The target is the protein component of ribonuclease P from Neisseria: MQVLQSDINPYGHARLGLVVGKKAAKRANERNYMKRVIREWFRCHKNELPPRDFVVRVKQRFDRSSFTEARRELAQLMLSQKS

The starting binder is a nanobody, numbered sequentially rather than by an antibody scheme: EVQLQASGGGLVQAGGSLRLSCAASGRTSRIATMAWFRQAPGKEREFVTAILWKFGPTSYTDSVKGRFTISRDNAKNTVYLEMNSLKPEDTAVYYCATSGELIDLDDGPLSSYAYWGQGTQVTVSS

Folding the sequences together gives this model.
């Protein structure tokens, strides 16, 4: 996964954008699964995030078998640097 | 509020190219997403492409992938649609639209876009 961040936004809280294209998974249900995993992580950790806009780009498909690894990577990318 | 002006349409033969422009004015500092839609006669308006304005990531509908390129000029508050290898089925009125929200680029519905341009006609002859 790749995470892009804005500067501090004017909204006072973290916002999430998703880029989950057919390069990552051709089937819509596979893309929707990955979006749901990322959105749920964001909902649970929103209060730990600075008031920036975050864009999560999925480059490679993950599924139920790689769920734990995907969430670990997401946490590392989202929480690792705040400046 | 934001005003959008689309331009650059015209008549072109199949296999040809056109470049569309969409200039934004007004309260442009809050623009998060810019998109192109199109509407062929007798059909519903459909998604063509979008860009996350300040970030750069783009998305394209399958039928234009590899042929169309969206780009931006943030200094001019303008997005471009470079259309190559045009086909008769690309004939439509092309609309630009904008949102202040970060939206999913894959399937952004029409209702996600708050401001719309007038549209510019693209006609591709066989």
């Amino acid at each position: 996964m790749q995470v892009l961040q804005s500067d501090i936004n004017p909204y006072g809280h973290a916002r999430l954008g998703l880029v989950v294209g057919k390069k990552a998974a051709k089937r819509a249900n596979e893309r929707n699964y990955m979006k749901r995993v990322i959105r749920e992580w964001f909902r649970c950790h929103k209060n730990e995030l600075p008031p920036r806009d975050f864009v999560v780009r999925v480059k490679q498909r993950f599924d139920r078998s790689s769920f734990t690894e995907a969430r670990r990577e997401l946490a590392q990318l989202m929480l690792s640097q705040k400046s | 509020e934001v005003q959008l002006q689309a331009s650059g349409g015209g008549l072109v033969q199949a296999g040809g190219s056109l470049r569309l422009s969409c200039a934004a004015s007004g309260r442009t500092s809050r623009i998060a997403t810019m998109a192109w839609f199109r509407q062929a006669p007798g059909k519903e308006r459909e998604f063509v492409t979008a860009i996350l304005w300040k970030f750069g990531p783009t998305s394209y509908t399958d039928s234009v992938k590899g042929r169309f390129t969206i780009s931006r000029d943030n200094a001019k508050n303008t997005v471009y649609l470079e259309m190559n290898s045009l086909k008769p089925e690309d004939t439509a009125v092309y609309y630009c639209a904008t949102s202040g929200e970060l939206i999913d680029l894959d399937d952004g519905p029409l209702s996600s876009y708050a401001y719309w341009g007038q549209g510019t006609q693209v006609t591709v002859s066989s």

The site centers on the target's strands, which present hydrophobic Leu4, Leu18, Val19 and Val55 alongside charged Arg15 and Asp53. Loops contribute Tyr11 and Val20 through Lys22, and helical Lys35 and Arg39 add positive charge. All structures and changes in binding here are predictions, not measurements. Substitutions are always in the binder, and target residues are marked as such.

Trial 1 is p.Arg30Ser/p.Leu52Asn/p.Asp106Tyr. Arg30 in CDR1 rests on target Tyr11, Leu52 in CDR2 meets target Val55, and Asp106 in CDR3 forms salt bridges with target Arg31 and Lys35. The predicted call: worse. No reliable pose emerges. Losing charge pairing or hydrophobic contact could be responsible, and the starting design stays the current lead.

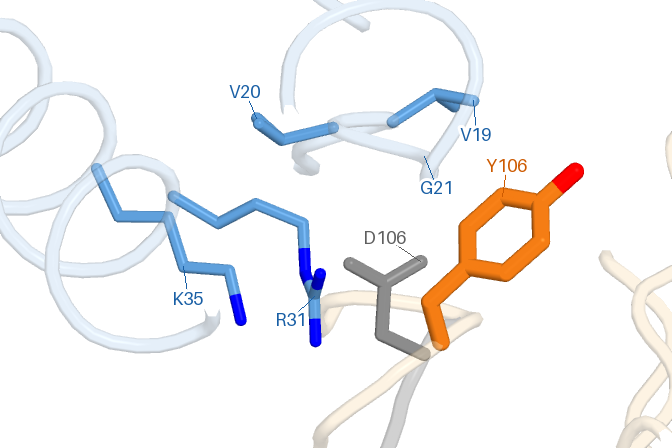
Binder p.Asp106Tyr near target Arg31 and Lys35, with the old side chain gray, the new one orange and target residues blue. These views use one predicted model apiece and draw its polar contacts as dashes; some don't hold up in repeat predictions, and the text doesn't count them.

Trial 2, p.Pro57Ile, replaces a CDR2 proline lying against target Leu4. It leaves a much stronger predicted binder and becomes the current lead. Isoleucine keeps that contact and also reaches target Val55. The extra hydrophobic packing may help in this setting, though it is a modest change for so large a gain.

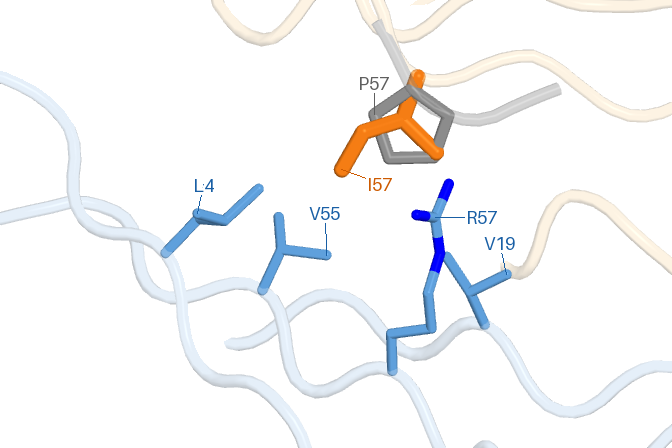
Binder p.Pro57Ile with target Leu4, Val19 and Val55.

Trial 3 is p.Arg30Asn/p.Phe55Asp/p.Leu102Phe. Arg30 touches target Tyr11, Phe55 in CDR2 covers target Leu4, Gln5, Ser6, Asp53 and Val55, and Leu102 in CDR3 lies along target Arg15, Leu16, Gly17 and Asp53. The result is likely a far poorer binder than the current lead. Its placement is uncertain. Aspartate may be repelled by target Asp53, or phenylalanine may crowd the leucine's space.

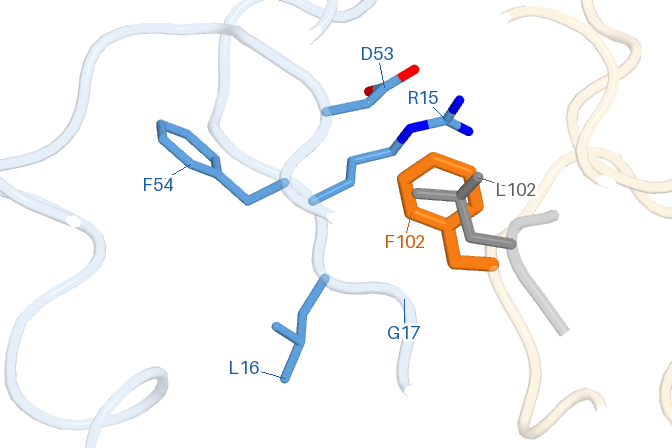
Binder p.Leu102Phe with target Arg15, Leu16, Gly17 and Asp53.

Trial 4 is p.Thr33Val/p.Leu52Phe/p.Leu110Arg. Of these residues, only Leu52 has a steady partner, target Val55. The predicted call: no real difference, so the lead stands. Phe52 extends to target Gly17 and Val19, while binder Ile103 and Leu105 gain backbone hydrogen bonds to target Leu18. The contacts do not explain why this brings no benefit.

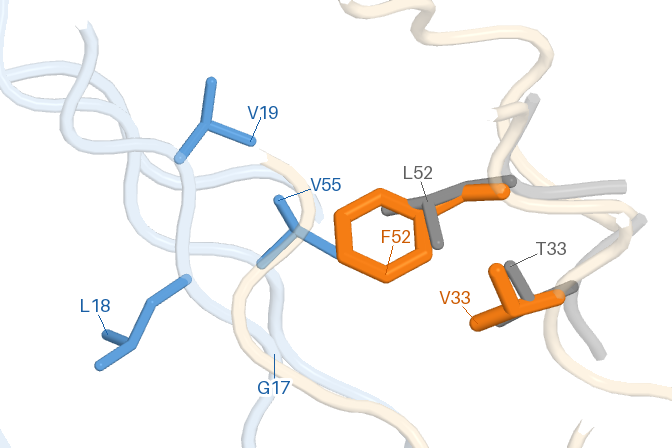
Binder p.Thr33Val/p.Leu52Phe with target Gly17, Val19 and Val55.

Trial 5 is p.Leu52Phe/p.Gly100Asn/p.Pro109Arg. Leu52 meets target Val55, the backbone of Gly100 in CDR3 hydrogen-bonds to target Arg15, and Pro109 has no lasting contact. The set leaves a stronger predicted binder and is carried forward. Phe52 adds target Gly17, Asn100 keeps the backbone bond, and Arg109 has no steady partner. Binder Ile103 and Leu105 again pair with the backbone of target Leu18, while binder Glu101 and Asp107 lose salt bridges. Strand-like pairing may help, but it also appears in trial 4, and no single substitution can take the credit.

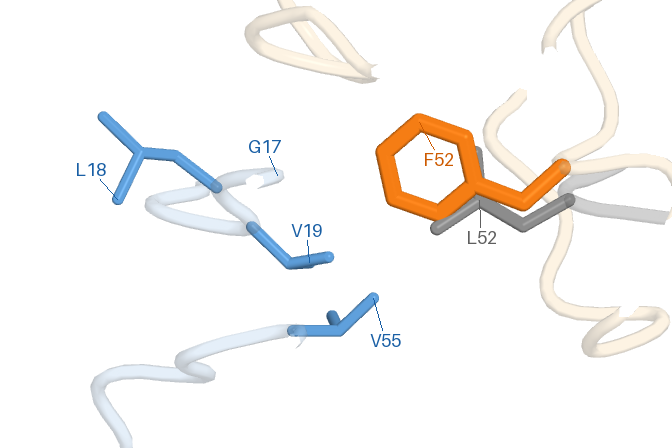
Binder p.Leu52Phe with target Gly17, Leu18, Val19 and Val55.

Trial 6 is p.Phe52His/p.Asn100Leu/p.Leu105Tyr/p.Asp106Pro. Phe52 sits on target Gly17 and Val55, Asn100 bonds to target Arg15, and Leu105 engages target Leu18 and Val19. Asp106 now hydrogen-bonds to the backbone of target Val20 and Gly21. This is likely a far poorer binder than the current lead, with no dependable pose. Proline cannot make the aspartate's bonds and may distort the adjoining backbone pairing.

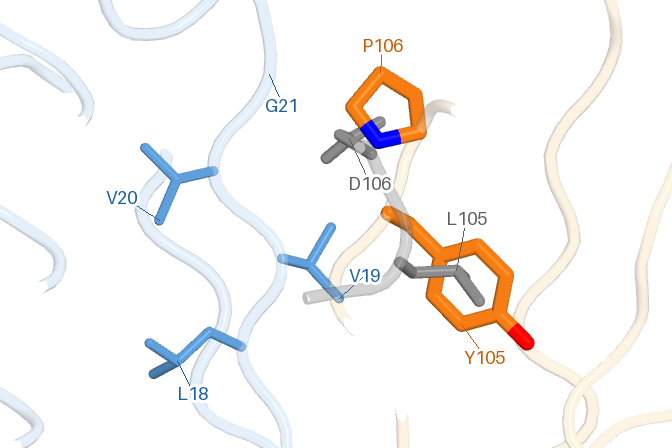
Binder p.Leu105Tyr/p.Asp106Pro with target Leu18 through Gly21.

Trial 7, p.Asn100Ser, changes only the residue bonded to target Arg15. The predicted call: about the same, and Asn100 stays. Serine retains the bond, presumably because it comes from the binder's backbone.

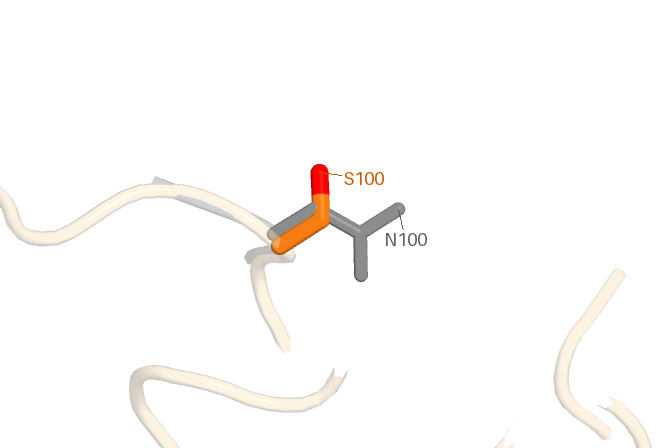
Binder p.Asn100Ser, with no target residue close enough to be drawn.

Trial 8, p.Ile57Pro, reverts the residue touching target Leu4 and Val55. It leaves an about equally good predicted binder, and Ile57 stays. Proline keeps only target Leu4, but binder Phe52 spreads onto target Leu18 and Val19, and binder Glu101 regains its salt bridge with target Arg15. These may compensate, so isoleucine's earlier advantage seems to depend on its surroundings.

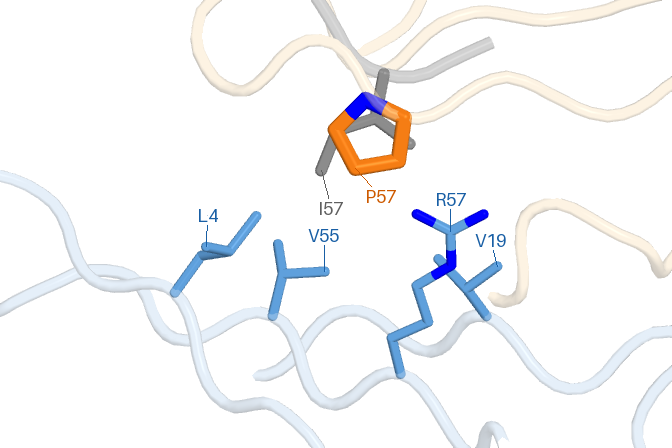
Binder p.Ile57Pro with target Leu4, Val19 and Val55.

Trial 9 is p.Phe55Val/p.Asn100Glu/p.Asp104Leu. Phe55 covers the patch around target Leu4 and Val55, Asn100 bonds to target Arg15, and Asp104 in CDR3 touches target Leu18 and forms a salt bridge with target Lys35. The variant is likely far poorer than the current lead and cannot be placed reliably. Removing an acid from beside the positive helix is one plausible cause.

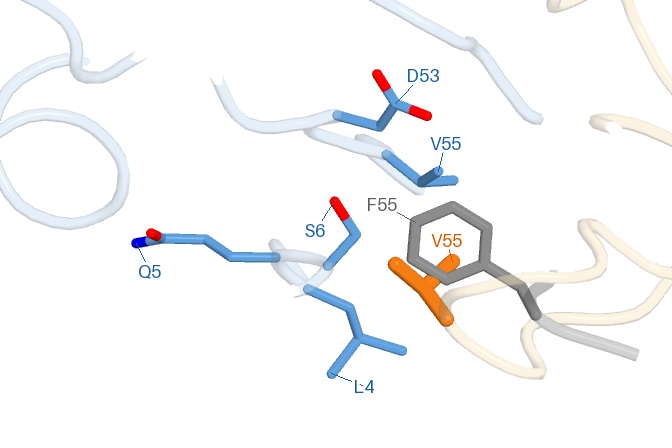
Binder p.Phe55Val with target Leu4, Ser6, Asp53 and Val55.

Trial 10 is p.Phe52Pro/p.Phe55Tyr/p.Ile103Thr. Both phenylalanines contact target Val55, and Ile103 pairs with the backbone of target Leu18. The predicted call: much worse. The binding geometry is unresolved. Proline may bend CDR2 as well as remove a broad hydrophobic surface, though the other substitutions could contribute.

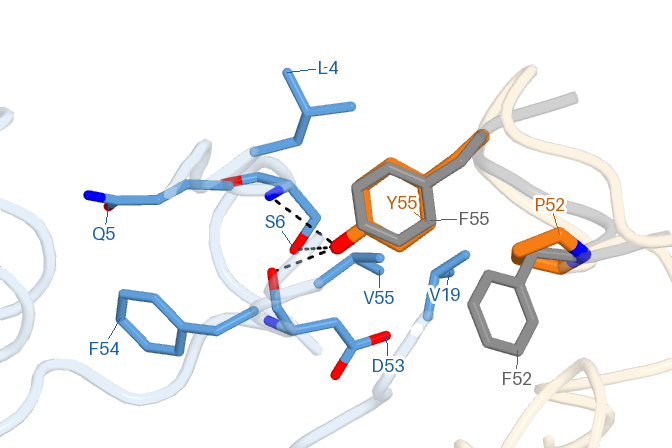
Binder p.Phe52Pro/p.Phe55Tyr with target Leu4, Val19, Asp53 and Val55.

Trial 11 is p.Phe52Glu/p.Ser99Thr/p.Asn100Leu. Phe52 rests on target Gly17 and Val55, Ser99 in CDR3 has no steady partner, and Asn100 bonds to target Arg15. The set leaves a much weaker predicted binder. Leu100 keeps the backbone bond and Thr99 stays out of the interface, but Glu52 holds no stable contact. A charge probably suits this nonpolar patch poorly.

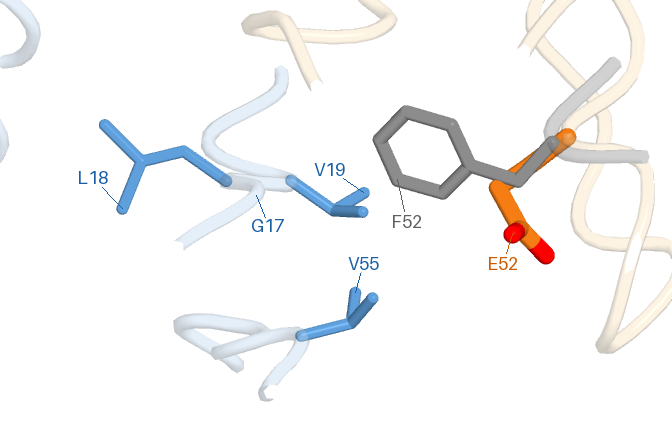
Binder p.Phe52Glu with target Gly17, Val19 and Val55.

Trial 12 is p.Thr33Val/p.Ile57Val/p.Ser99Thr/p.Ala114Ser. Only Ile57 consistently touches the target, at Leu4 and Val55. This is likely a better binder than the current lead, which it replaces. Val57 shifts to target Val19, Phe52 adds target Leu18 and Val19, and binder Lys54 no longer sits close to the like charge of target Arg15. Better packing and less repulsion may contribute, although trial 8 shows similar shifts without a gain. The other substitutions make no steady contacts but could shape the loops.

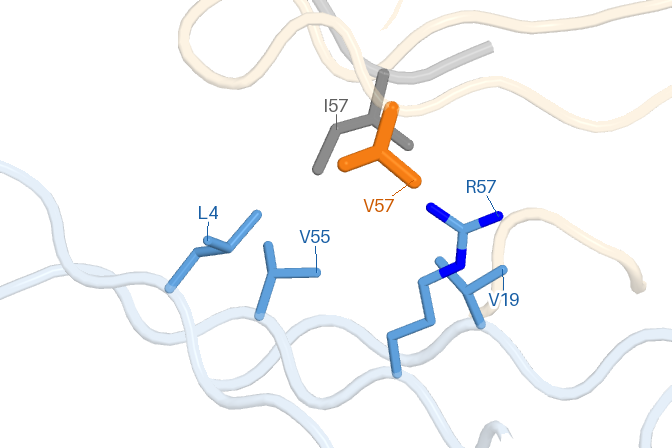
Binder p.Ile57Val with target Leu4, Val19 and Val55.

Trial 13, p.Phe55Ile, replaces the ring covering target Leu4, Gln5, Ser6, Asp53 and Val55. The predicted call: worse. Isoleucine touches the same residues, so its own contacts do not explain the drop. A shift of the binder might, since Val57 leaves target Val19 and framework Asp62 loses its salt bridge with target Lys22.

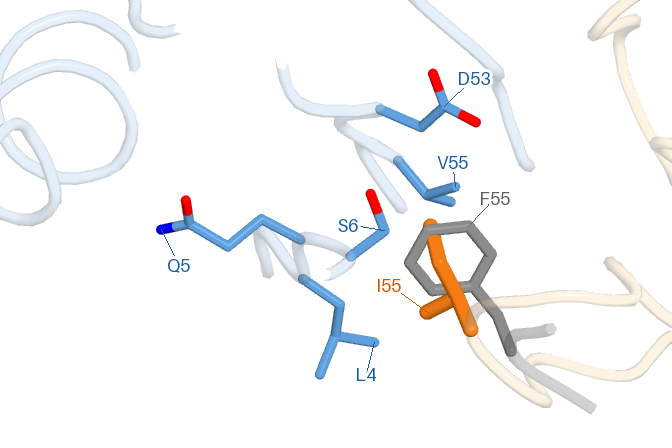
Binder p.Phe55Ile with target Leu4, Ser6, Asp53 and Val55.

Trial 14 is p.Arg30Thr/p.Phe52Leu/p.Lys54Thr/p.Glu101Asp. Arg30 rests on target Tyr11, and Phe52 spans target Gly17, Leu18, Val19 and Val55. Lys54 grazes target Ser6 and Asp53, and Glu101 grazes target Arg15. The set leaves a much weaker predicted binder. Thr30, Thr54 and Asp101 make only glancing contacts, Leu52 keeps just target Val55, and binder Ile103 loses its backbone bond. Shorter side chains probably thin the interface in several places.

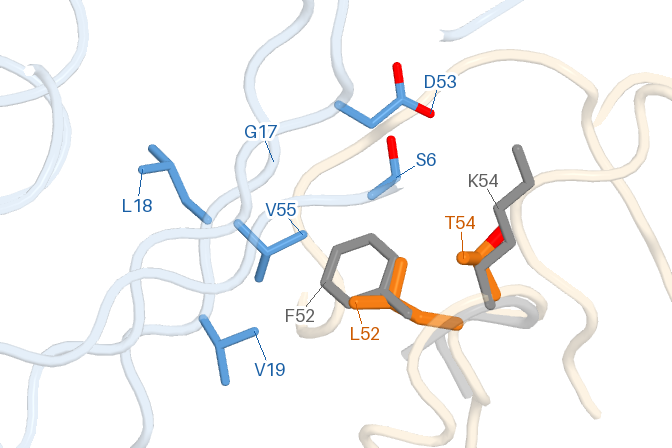
Binder p.Phe52Leu/p.Lys54Thr with target Ser6, Gly17, Val19 and Val55.

Trial 15, p.Phe55Val, again removes the ring from the patch around target Leu4 and Asp53. The variant is likely on par with the current lead, which keeps Phe55. Valine gives up target Asp53 and binder Ile103 loses its backbone bond, while binder Val57 moves back to target Leu4 and Val55, perhaps compensating. A ring is apparently optional here, which points toward the other substitutions in trial 9, albeit in an earlier background.

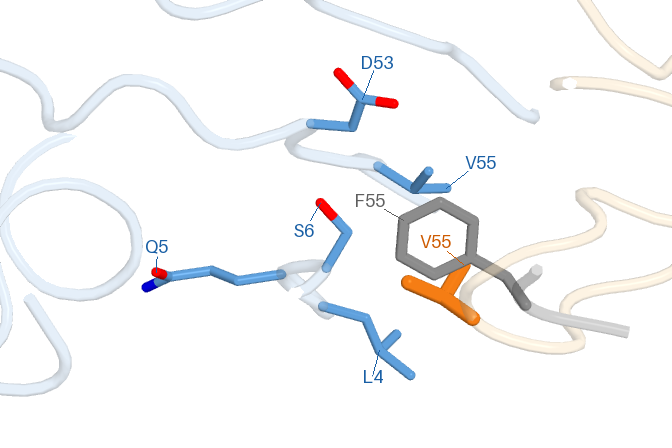
Binder p.Phe55Val with target Leu4, Gln5, Ser6 and Val55.

Trial 16 is p.Phe52Leu/p.Phe55His/p.Leu102Pro/p.Asp106Gly. The phenylalanines cover the target's strands around Val55, Leu102 lies along target Arg15 through Gly17, and Asp106 bonds to the backbone of target Val20. The predicted call: much worse. No trustworthy pose results. Proline and glycine may unsettle both ends of the CDR3 segment that follows the target strand.

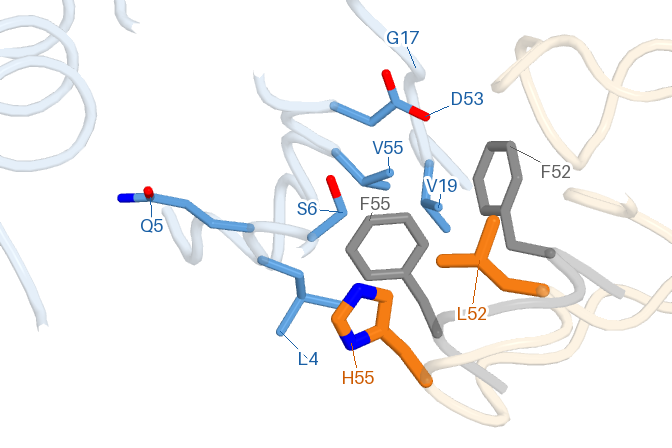
Binder p.Phe52Leu/p.Phe55His with target Leu4, Gly17, Val19 and Val55.

Trial 17 is p.Phe52Ile/p.Asn100Leu/p.Leu102Ile/p.Asp104Tyr. Phe52 and Leu102 both touch target Gly17 and its neighbors, Asn100 bonds to target Arg15, and Asp104 forms salt bridges with target Lys35 and Arg39. The set leaves a much weaker predicted binder whose position is uncertain. As in trial 9, losing the acid is a suspect, here alongside altered hydrophobic shapes.

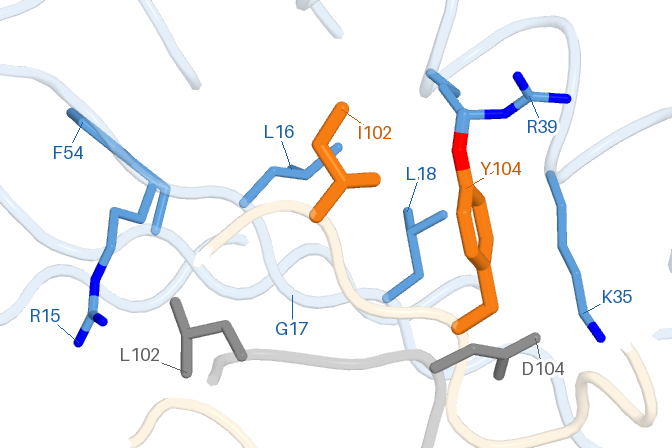
Binder p.Leu102Ile/p.Asp104Tyr with target Arg15, Gly17, Lys35 and Arg39.

Trial 18 is p.Phe52Tyr/p.Phe55Pro/p.Leu102Met/p.Leu105Val. The phenylalanines flank target Val55, Leu102 lies along target Arg15 through Gly17, and Leu105 engages target Leu18 and Val19. This is likely a poorer binder than the current lead. Tyr52 gains a hydrogen bond to the backbone of target Leu18, but Pro55 and Met102 cover less, and both Ile103 and Val105 lack their backbone pairing. The new bond probably cannot offset those losses.

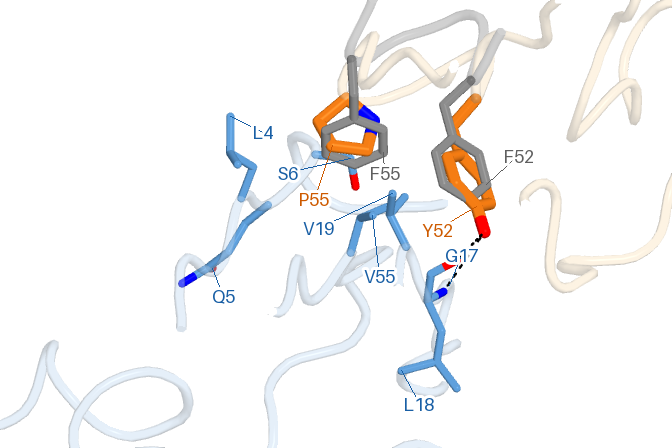
Binder p.Phe52Tyr/p.Phe55Pro with target Leu4, Leu18, Val19 and Val55.

The best design overall comes from trial 12 and is predicted to bind far better than the start, with a confidently modelled interface. It carries p.Thr33Val/p.Leu52Phe/p.Pro57Val/p.Ser99Thr/p.Gly100Asn/p.Pro109Arg/p.Ala114Ser.

Its sequence is: EVQLQASGGGLVQAGGSLRLSCAASGRTSRIAVMAWFRQAPGKEREFVTAIFWKFGVTSYTDSVKGRFTISRDNAKNTVYLEMNSLKPEDTAVYYCATTNELIDLDDGRLSSYSYWGQGTQVTVSS

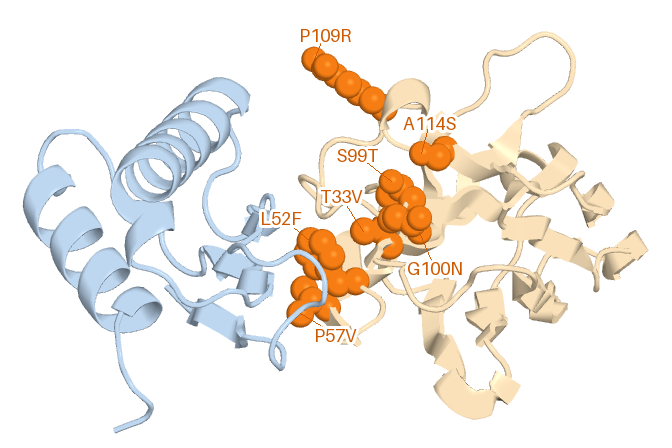
The final complex, with the target pale blue, the binder pale orange and side chains that differ from the start as orange spheres.

For this target, the predictions favor hydrophobic CDR2 side chains over the strands around target Leu4, Val19 and Val55. Binder position 52 does best with phenylalanine, though it is never changed alone. Position 55 accepts phenylalanine or valine but fares worse with isoleucine, and position 57 takes a compact nonpolar residue whose best identity depends on its neighbors.

In CDR3, they favor Leu102 along target Arg15 through Gly17, with the backbones of Ile103 and Leu105 paired to target Leu18. Position 100 binds through its backbone and takes asparagine or serine. Asp104 supplies the acid for target Lys35 and Arg39, and Asp106 bonds to the backbone of target Val20. At the edges, binder Arg30 rests on target Tyr11 and binder Asp62 pairs with target Lys22.

The predictions disfavor acids at binder positions 52 and 55, proline at 52, 102 or 106, and loss of either CDR3 aspartate at 104 or 106. These warnings all come from combined substitutions, so each remains an inference.